# A nanobody against the helix and strand surface of a thioredoxin-like protein

The site on this thioredoxin-like fold domain-containing protein posed a problem of mixed chemistry. Hydrophobic side chains lay among acidic and basic ones across a helix, strands and loops, so a binder had to cover nonpolar surface without burying unpaired polar groups. All structures and binding effects below were estimated by a structure prediction model, and none was measured.

Target sequence: MDTNTKKLRIELLVAGPPTKKCKQLIQMMTSFLEQYPDKLHLDIYYAGEAMTIIPTDGYQRDPADKNRRVPSAYINGKKIASREVPDKDDVEKILISEISKGEDNWQ

Starting nanobody: QVKLQQSGGGLVQPGGSLRLSCAASESILNVDILGWYRQAPGNQRELVATINRFGVTLYADSVKGRFTISRDNAKNTVYLQMNNLEPGDTAVYYCNLRPNRYNRPNAKYWGQGTQVTVSS

Structure prediction before any mutation:
Amino acid sequence: MDTNTKKLRIELLVAGPPTKKCKQLIQMMTSFLEQYPDKLHLDIYYAGEAMTIIPTDGYQRDPADKNRRVPSAYINGKKIASREVPDKDDVEKILISEISKGEDNWQ
Amino acid sequence: QVKLQQSGGGLVQPGGSLRLSCAASESILNVDILGWYRQAPGNQRELVATINRFGVTLYADSVKGRFTISRDNAKNTVYLQMNNLEPGDTAVYYCNLRPNRYNRPNAKYWGQGTQVTVSS
């Protein structure tokens, strides 16, 4: 039990089975998880399935939660993509910014 | 607690093939991140491959086209087929599982490790 620290959460809402955009998004975020293995955690939610993981407060309270689109991506409970695969460099900038804030700022 | 039992591995000549297995003590049907990692002495552990519950894969660039990750949900087992092995593939290989039913985002389960040695 050496990991008492929080990790920055990435949350994906995707189709099951994943569409092409959903697969690309999953692959992108998995690659970031490996670039920052001690900092990031990836949760994947499949539309229409009961959630077994407690989402971040931001995911749960997103004003468009009844109209969440597939795929959607959230970093630290903030939506960063809707119905699209975001630019990888833009996502990395967001991740670096959130990492630099430290775990007291993470949901 | 999930236990992961690895098998396979060993000594092989360059160009050879090996198949690694990792059997889980519980169902992997709904497990979303299964992976293989490797670590050579003095180096950091690195990703080799991942597979999600719908078969979406990710490979390290160094192994693409040579290695294949697969899962057999009926046997609760994940595999790594390694073809055309090179000396640079020499490492201890670990399987990894992140089960969905834990509310601890840091929880990970690792296999015991399997030595792969590629030597002429």

Residues were numbered sequentially along each chain, without an antibody numbering scheme. Every mutation was made in the binder, and each variant was compared with the parent sequence, meaning the best design up to that point.

## The binding loops and the target's Tyr46 region

A107Y, in CDR3, weakened predicted binding. Ala107 had made no steady contact with the target, and the variant could not be placed reliably, so the contacts offered no explanation.

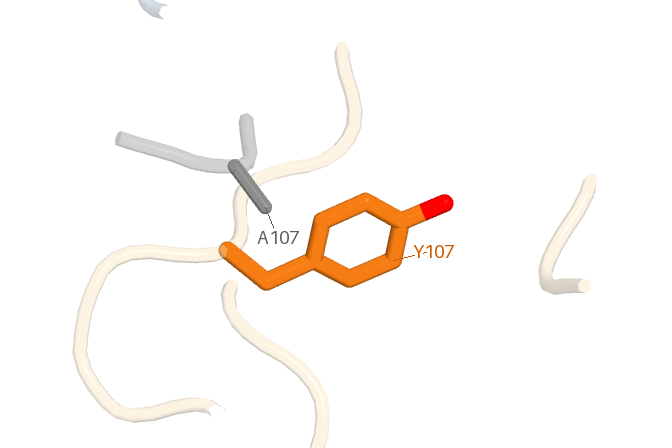
A107Y, with no target residue near enough to draw; close-ups show old side chains in gray, new ones in orange and target residues in blue. Throughout, dashed lines are the polar contacts of just the one model drawn; the discussion ignores those that don't recur across predictions.

With D32L in CDR1, predicted affinity fell sharply. Asp32 had packed against target Tyr46 and hydrogen-bonded to it. Leucine's side chain cannot form that bond, which may explain why no dependable pose emerged.

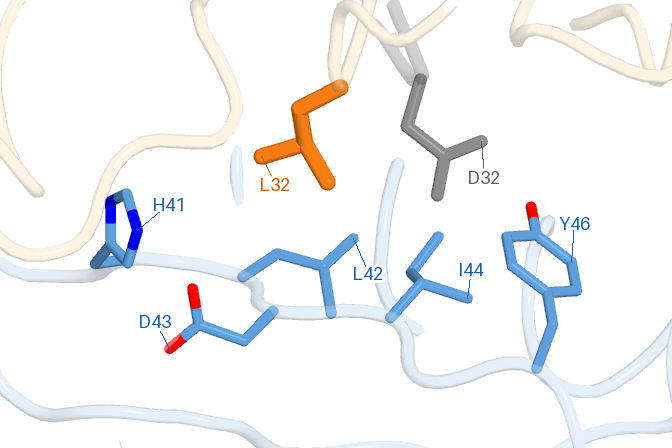
D32L beside target Ile44 and Tyr46.

The CDR3 mutation N100Y made predicted binding much weaker. Asn100 had only grazed target Thr52 and Ile53, yet the variant's position became uncertain. These slight contacts did not account for so large a loss.

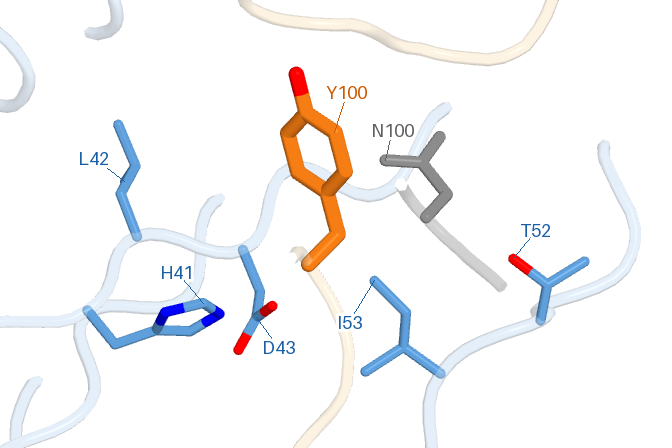
N100Y overlaid on the parent pose, near target Thr52 and Ile53.

Combining R53Y and F54W in CDR2 lowered predicted affinity greatly. Arg53 had lain against target Tyr46 and formed a salt bridge with Glu49, while Phe54 had covered target Gly16, Pro17, Pro18 and Tyr46. The variant lacked a reliable pose, perhaps through loss of the charge, a poor fit of the larger indole, or both.

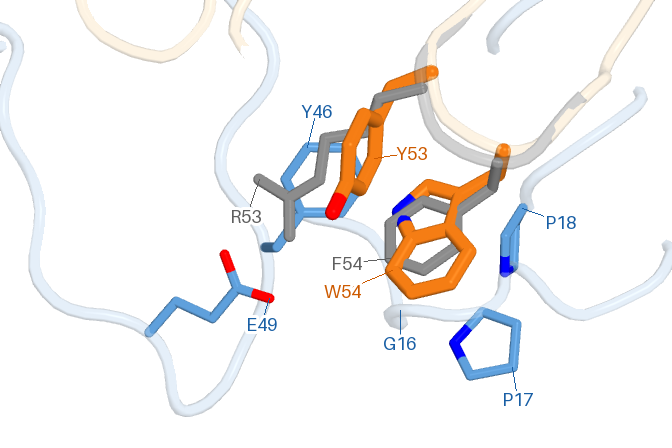
R53Y and F54W near target Pro17, Pro18, Tyr46 and Glu49.

Predicted binding was weaker for F54P with the CDR3 mutations R104L and N106L. Proline removed the aromatic ring from the target's proline-rich loop and restricted the CDR2 backbone. Asn106 had touched target Lys7, whereas Arg104 had no steady partner. The new pose was uncertain, and the effects could not be separated.

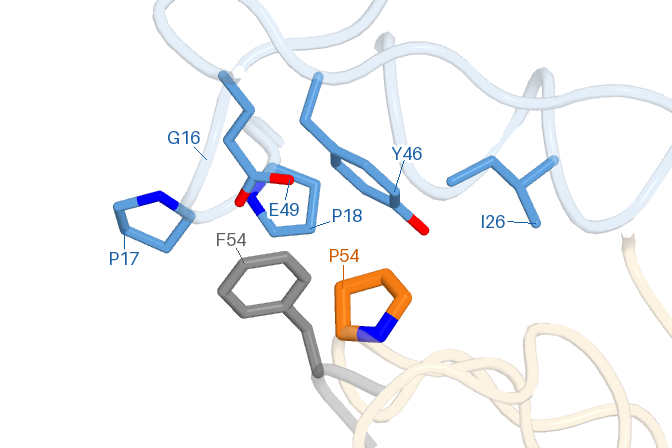
F54P beside target Gly16, Pro17, Pro18 and Tyr46.

D32T, N52K and L58A together caused a steep fall in predicted affinity. Asp32 and the CDR2 residue Asn52 had both hydrogen-bonded to target Tyr46, and Leu58, also in CDR2, had rested on Thr30 and Ser31 of the target helix. Disturbing both patches at once plausibly explained the lack of a convincing pose.

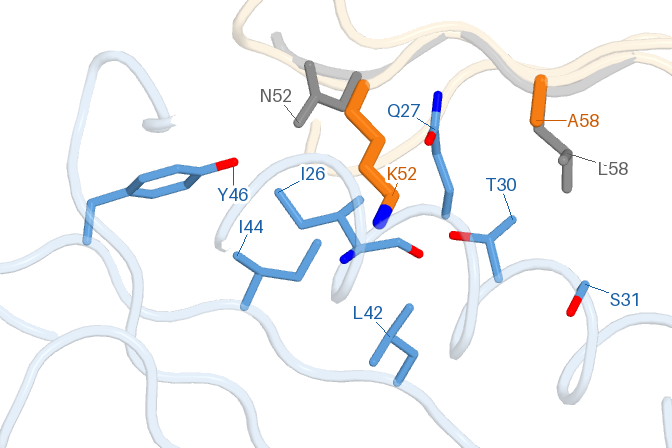
N52K and L58A overlaid on the parent pose, near target Thr30, Ser31 and Tyr46.

N100V also left predicted binding far weaker, without a trustworthy pose. Since both a large and a small replacement had fared badly, Asn100 may have supported the shape of CDR3, which its light contacts would not reveal.

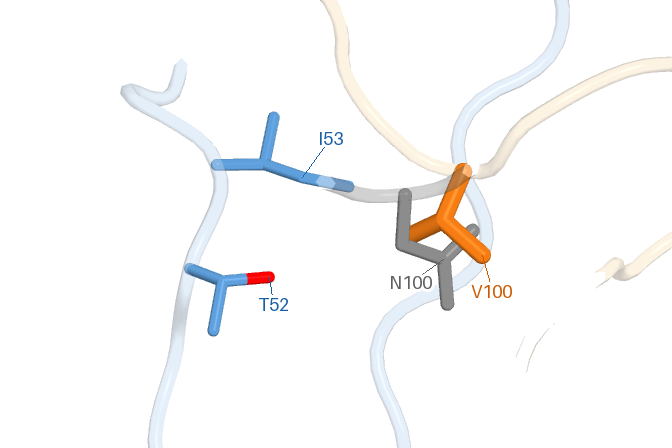
N100V near target Thr52 and Ile53.

## The target helix and CDR3

With N52I in CDR2 and R98K in CDR3, predicted affinity rose, and the variant became the parent sequence. Position 52 exchanged its hydrogen bond to target Tyr46 for packing on Ile26 and Thr30, a helical surface suited to a branched hydrophobic side chain. Arg98 had packed on target Leu33, whereas Lys98 formed a salt bridge with Glu34. Either change could have supplied the gain.

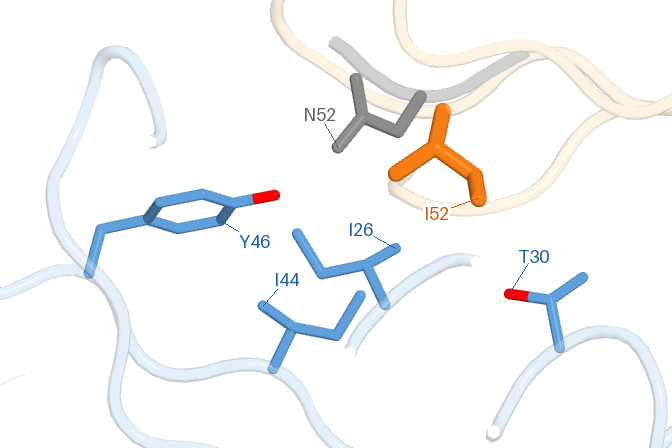
N52I among target Ile26, Thr30, Ile44 and Tyr46.

The CDR3 combination P99L, Y102W and N106I weakened predicted binding substantially. Position 99 still had no steady contact, and Trp102 lay on target Ile54 as the tyrosine had. Position 106 moved from target Thr3 and Lys7 to His41. The added hydrophobic bulk apparently found little to cover, and removing proline may have loosened the loop.

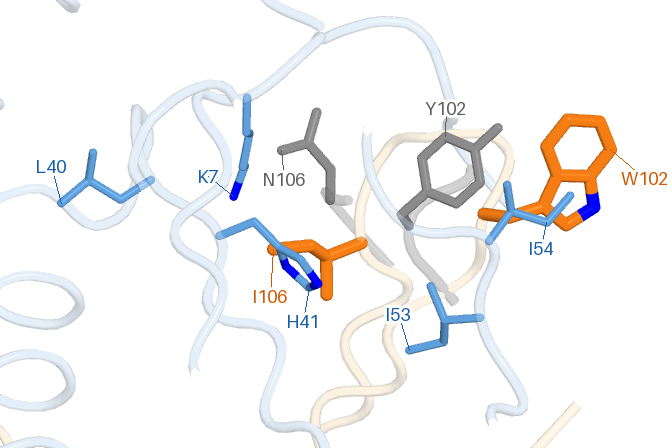
Y102W and N106I, with the parent overlaid on the new pose, near target Lys7, His41 and Ile54.

K98F brought a large drop in predicted affinity. Phenylalanine packed on target Leu33 but gave up the salt bridge to Glu34. Arginine had also packed on Leu33, so the result suggested that a flexible, positive side chain suited this spot beside the acid better than a neutral ring.

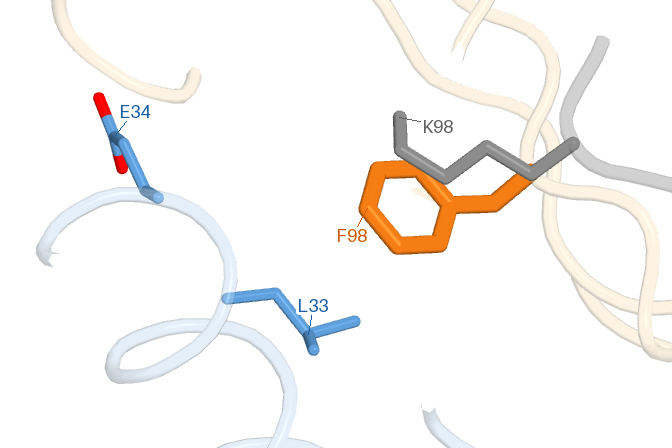
K98F beside target Leu33 and Glu34.

Predicted affinity fell with T57S in CDR2 plus Y102D and K108L in CDR3. Ser57 lacked the backbone hydrogen bond that threonine had made to target Gln27, and binder Val56 and Leu58 lost contact with target Gln27 and Ser31, respectively. Asp102 stayed against target Ile54, a poor partner for a charge. Leu108 removed a positive charge near target Lys7, but any benefit was apparently outweighed.

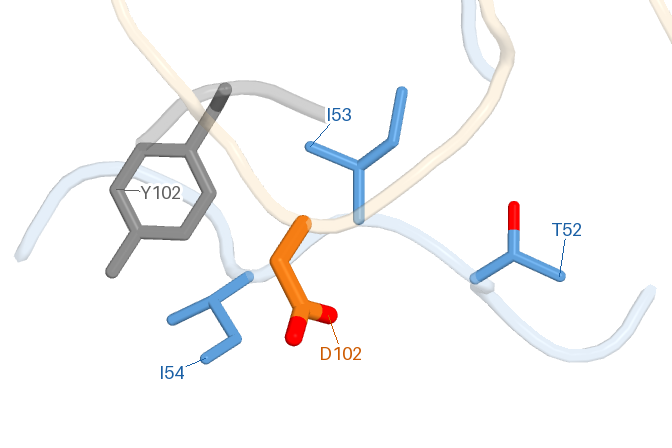
Y102D, with the parent overlaid on the new pose, near target Thr52, Ile53 and Ile54.

## CDR2 and the target's proline-rich loop

R53K with F54V made predicted binding much weaker, and no reliable pose was found. Lysine kept the charge that had paired with target Glu49 but lacked arginine's flat guanidinium group. Valine was probably too short to span the target's prolines and Tyr46.

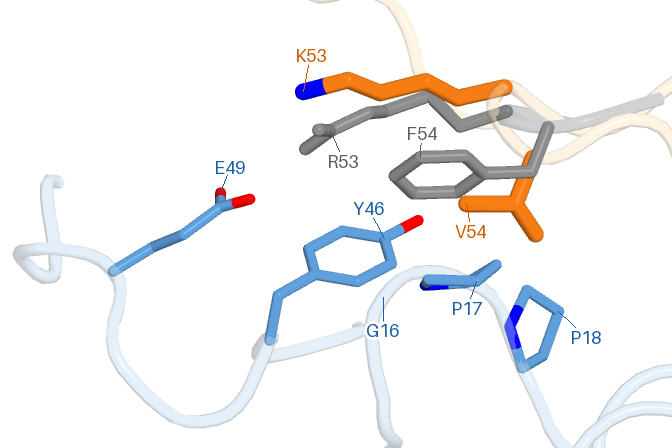
R53K and F54V near target Pro17, Pro18, Tyr46 and Glu49.

For R53M, Y102R and A107G, predicted affinity fell markedly. Methionine could not keep the salt bridge to target Glu49, arginine replaced a ring that had packed on target Ile54, and glycine may have made CDR3 more flexible. With the pose uncertain, none could be singled out.

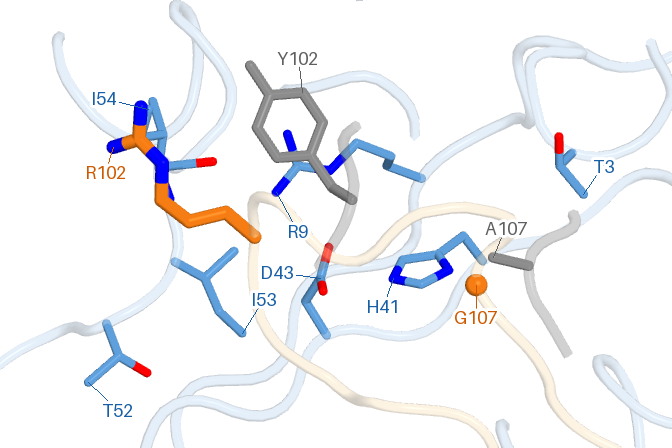
Y102R and A107G overlaid on the parent pose, near target Arg9, His41, Asp43 and Ile54.

Pairing F54L with L58R likewise gave far weaker predicted binding and an unsettled pose. Leucine lacked the flat face that phenylalanine had presented to the target's prolines, and arginine put a charge where Leu58 had packed on the helix. Both were plausible costs.

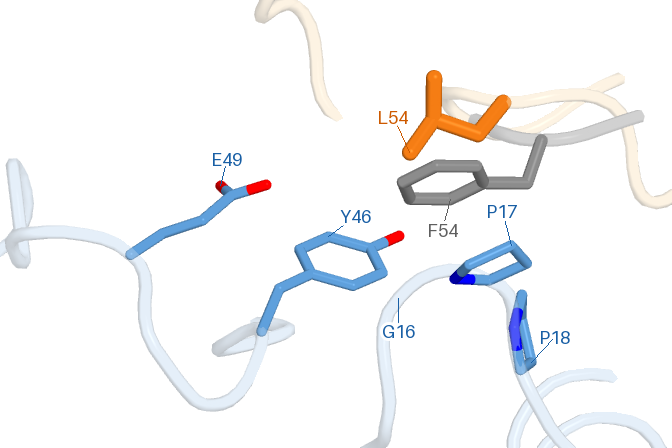
F54L overlaid on the parent pose, beside target Pro17, Pro18 and Tyr46.

## CDR3 and the target's strands and N-terminus

R101G, N106S and A107Y together strengthened predicted binding and were carried forward. Arg101 had no steady partner, but the backbone of Gly101 hydrogen-bonded to target Asp43. Binder Tyr102 gained packing on target Lys7 and His41 and a hydrogen bond to the Lys7 backbone. Ser106 gave up asparagine's contacts with target Thr3 and Lys7, and Tyr107 made no steady contact. Glycine may have let the loop settle against the strand, although its effect was not isolated. A107Y had been unfavorable alone in the starting sequence.

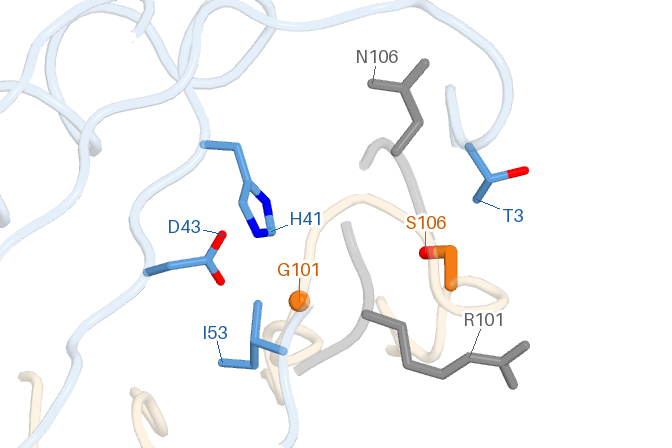
R101G and N106S, with the parent overlaid on the new pose, near target Thr3, His41 and Asp43.

Predicted affinity rose with K108D, which entered the parent sequence. Lys108 had sat near target Lys7, and although aspartate made no steady contact, reversing the charge probably relieved repulsion. Binder Asp32 recovered its hydrogen bond to target Tyr46, and Gly101 added a backbone bond to target His41. The gain came despite binder Ile52 losing contact with target Thr30 and binder Lys98 losing its salt bridge to target Glu34.

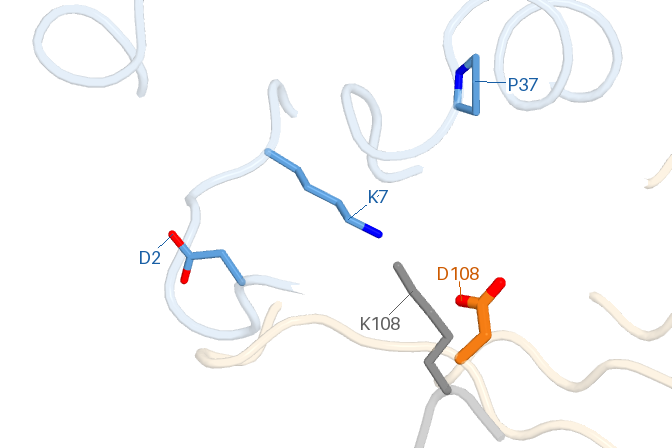
K108D near target Asp2, Lys7 and Pro37.

D32F with Y102D lowered predicted affinity sharply. Phe32 kept neither the packing on target Ile44 nor the bond to Tyr46. Asp102 merely brushed target Ile53 and Ile54, abandoning the tyrosine's contacts with target Lys7, Arg9 and His41. Binder Val56 also lost touch with target Gln27, so the disruption reached all three loops.

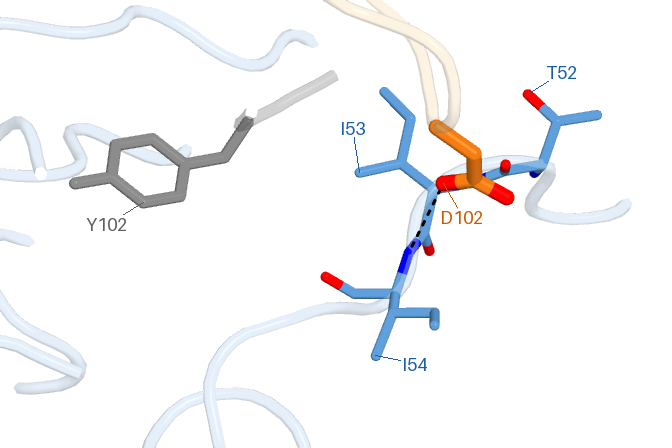
Y102D, with the parent overlaid on the new pose, beside target Thr52, Ile53 and Ile54.

Predicted binding was much weaker after G101P, Y102K and S106G. Proline, which has no backbone NH, lost the bonds to target His41 and Asp43. Lys102 only skimmed target Ile54, perhaps repelled by the basic patch the tyrosine had occupied, and Gly106 loosened the contact with target Lys7. The binder shifted, and new packing by its Ile33 on target Ile44 and by its framework on target Met1 did not compensate.

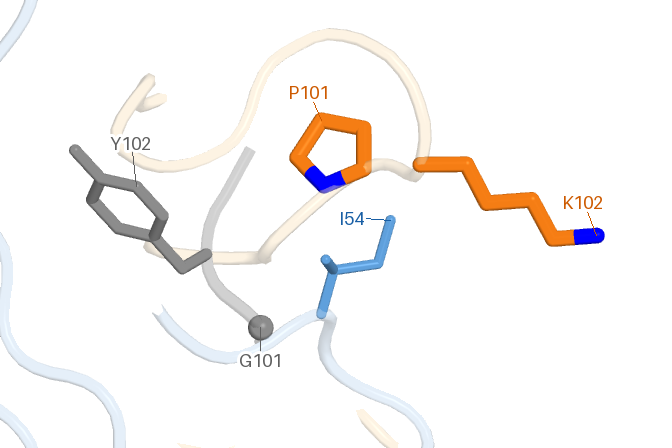
G101P and Y102K, with the parent overlaid on the new pose, near target Ile54.

## CDR2 at target Thr30

T50V left predicted binding essentially unchanged and was not retained. Valine packed on target Thr30 just as the similarly shaped threonine had, suggesting that the hydroxyl contributed little.

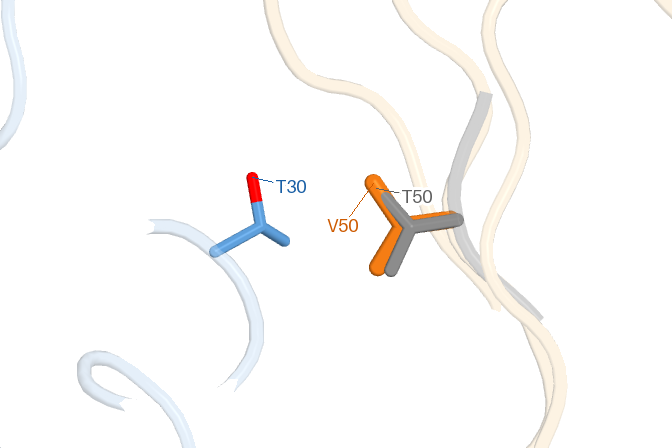
T50V against target Thr30.

## The interface as a whole

The best design carried N52I, R98K, R101G, N106S, A107Y and K108D. Its predicted binding was far stronger than that of the starting nanobody, and its interface was modelled with confidence.

Final sequence: QVKLQQSGGGLVQPGGSLRLSCAASESILNVDILGWYRQAPGNQRELVATIIRFGVTLYADSVKGRFTISRDNAKNTVYLQMNNLEPGDTAVYYCNLKPNGYNRPSYDYWGQGTQVTVSS

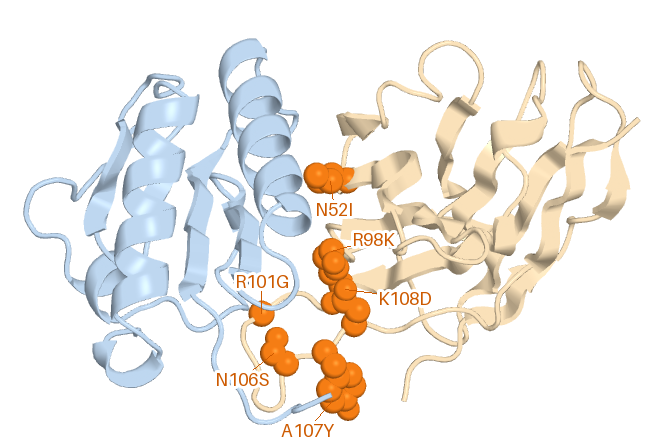
The final complex, with the target in pale blue, the binder in pale orange and side chains differing from the start as orange spheres.

Around target Tyr46, the predictions favored a small hydrogen-bonding side chain at binder position 32, arginine at 53 to reach target Glu49, and phenylalanine at 54 over the target's prolines. Positions 53 and 54, however, were only ever changed alongside others.

Along the target helix, they favored aliphatic packing from binder Ile52, Val56 and Leu58, a backbone bond involving Thr57, and threonine or valine at 50. Framework Tyr37 and Leu47 contacted target Glu34, and nearby position 98 did better with lysine than phenylalanine.

In CDR3, the favored arrangement kept Asn100, brought the Gly101 backbone to target His41 and Asp43, and laid Tyr102 across target Lys7, Arg9 and His41. The predictions argued against a positive charge at binder position 108, hydrophobic replacements at 32 or 100, and combinations that put a charge at 102 or proline at 101.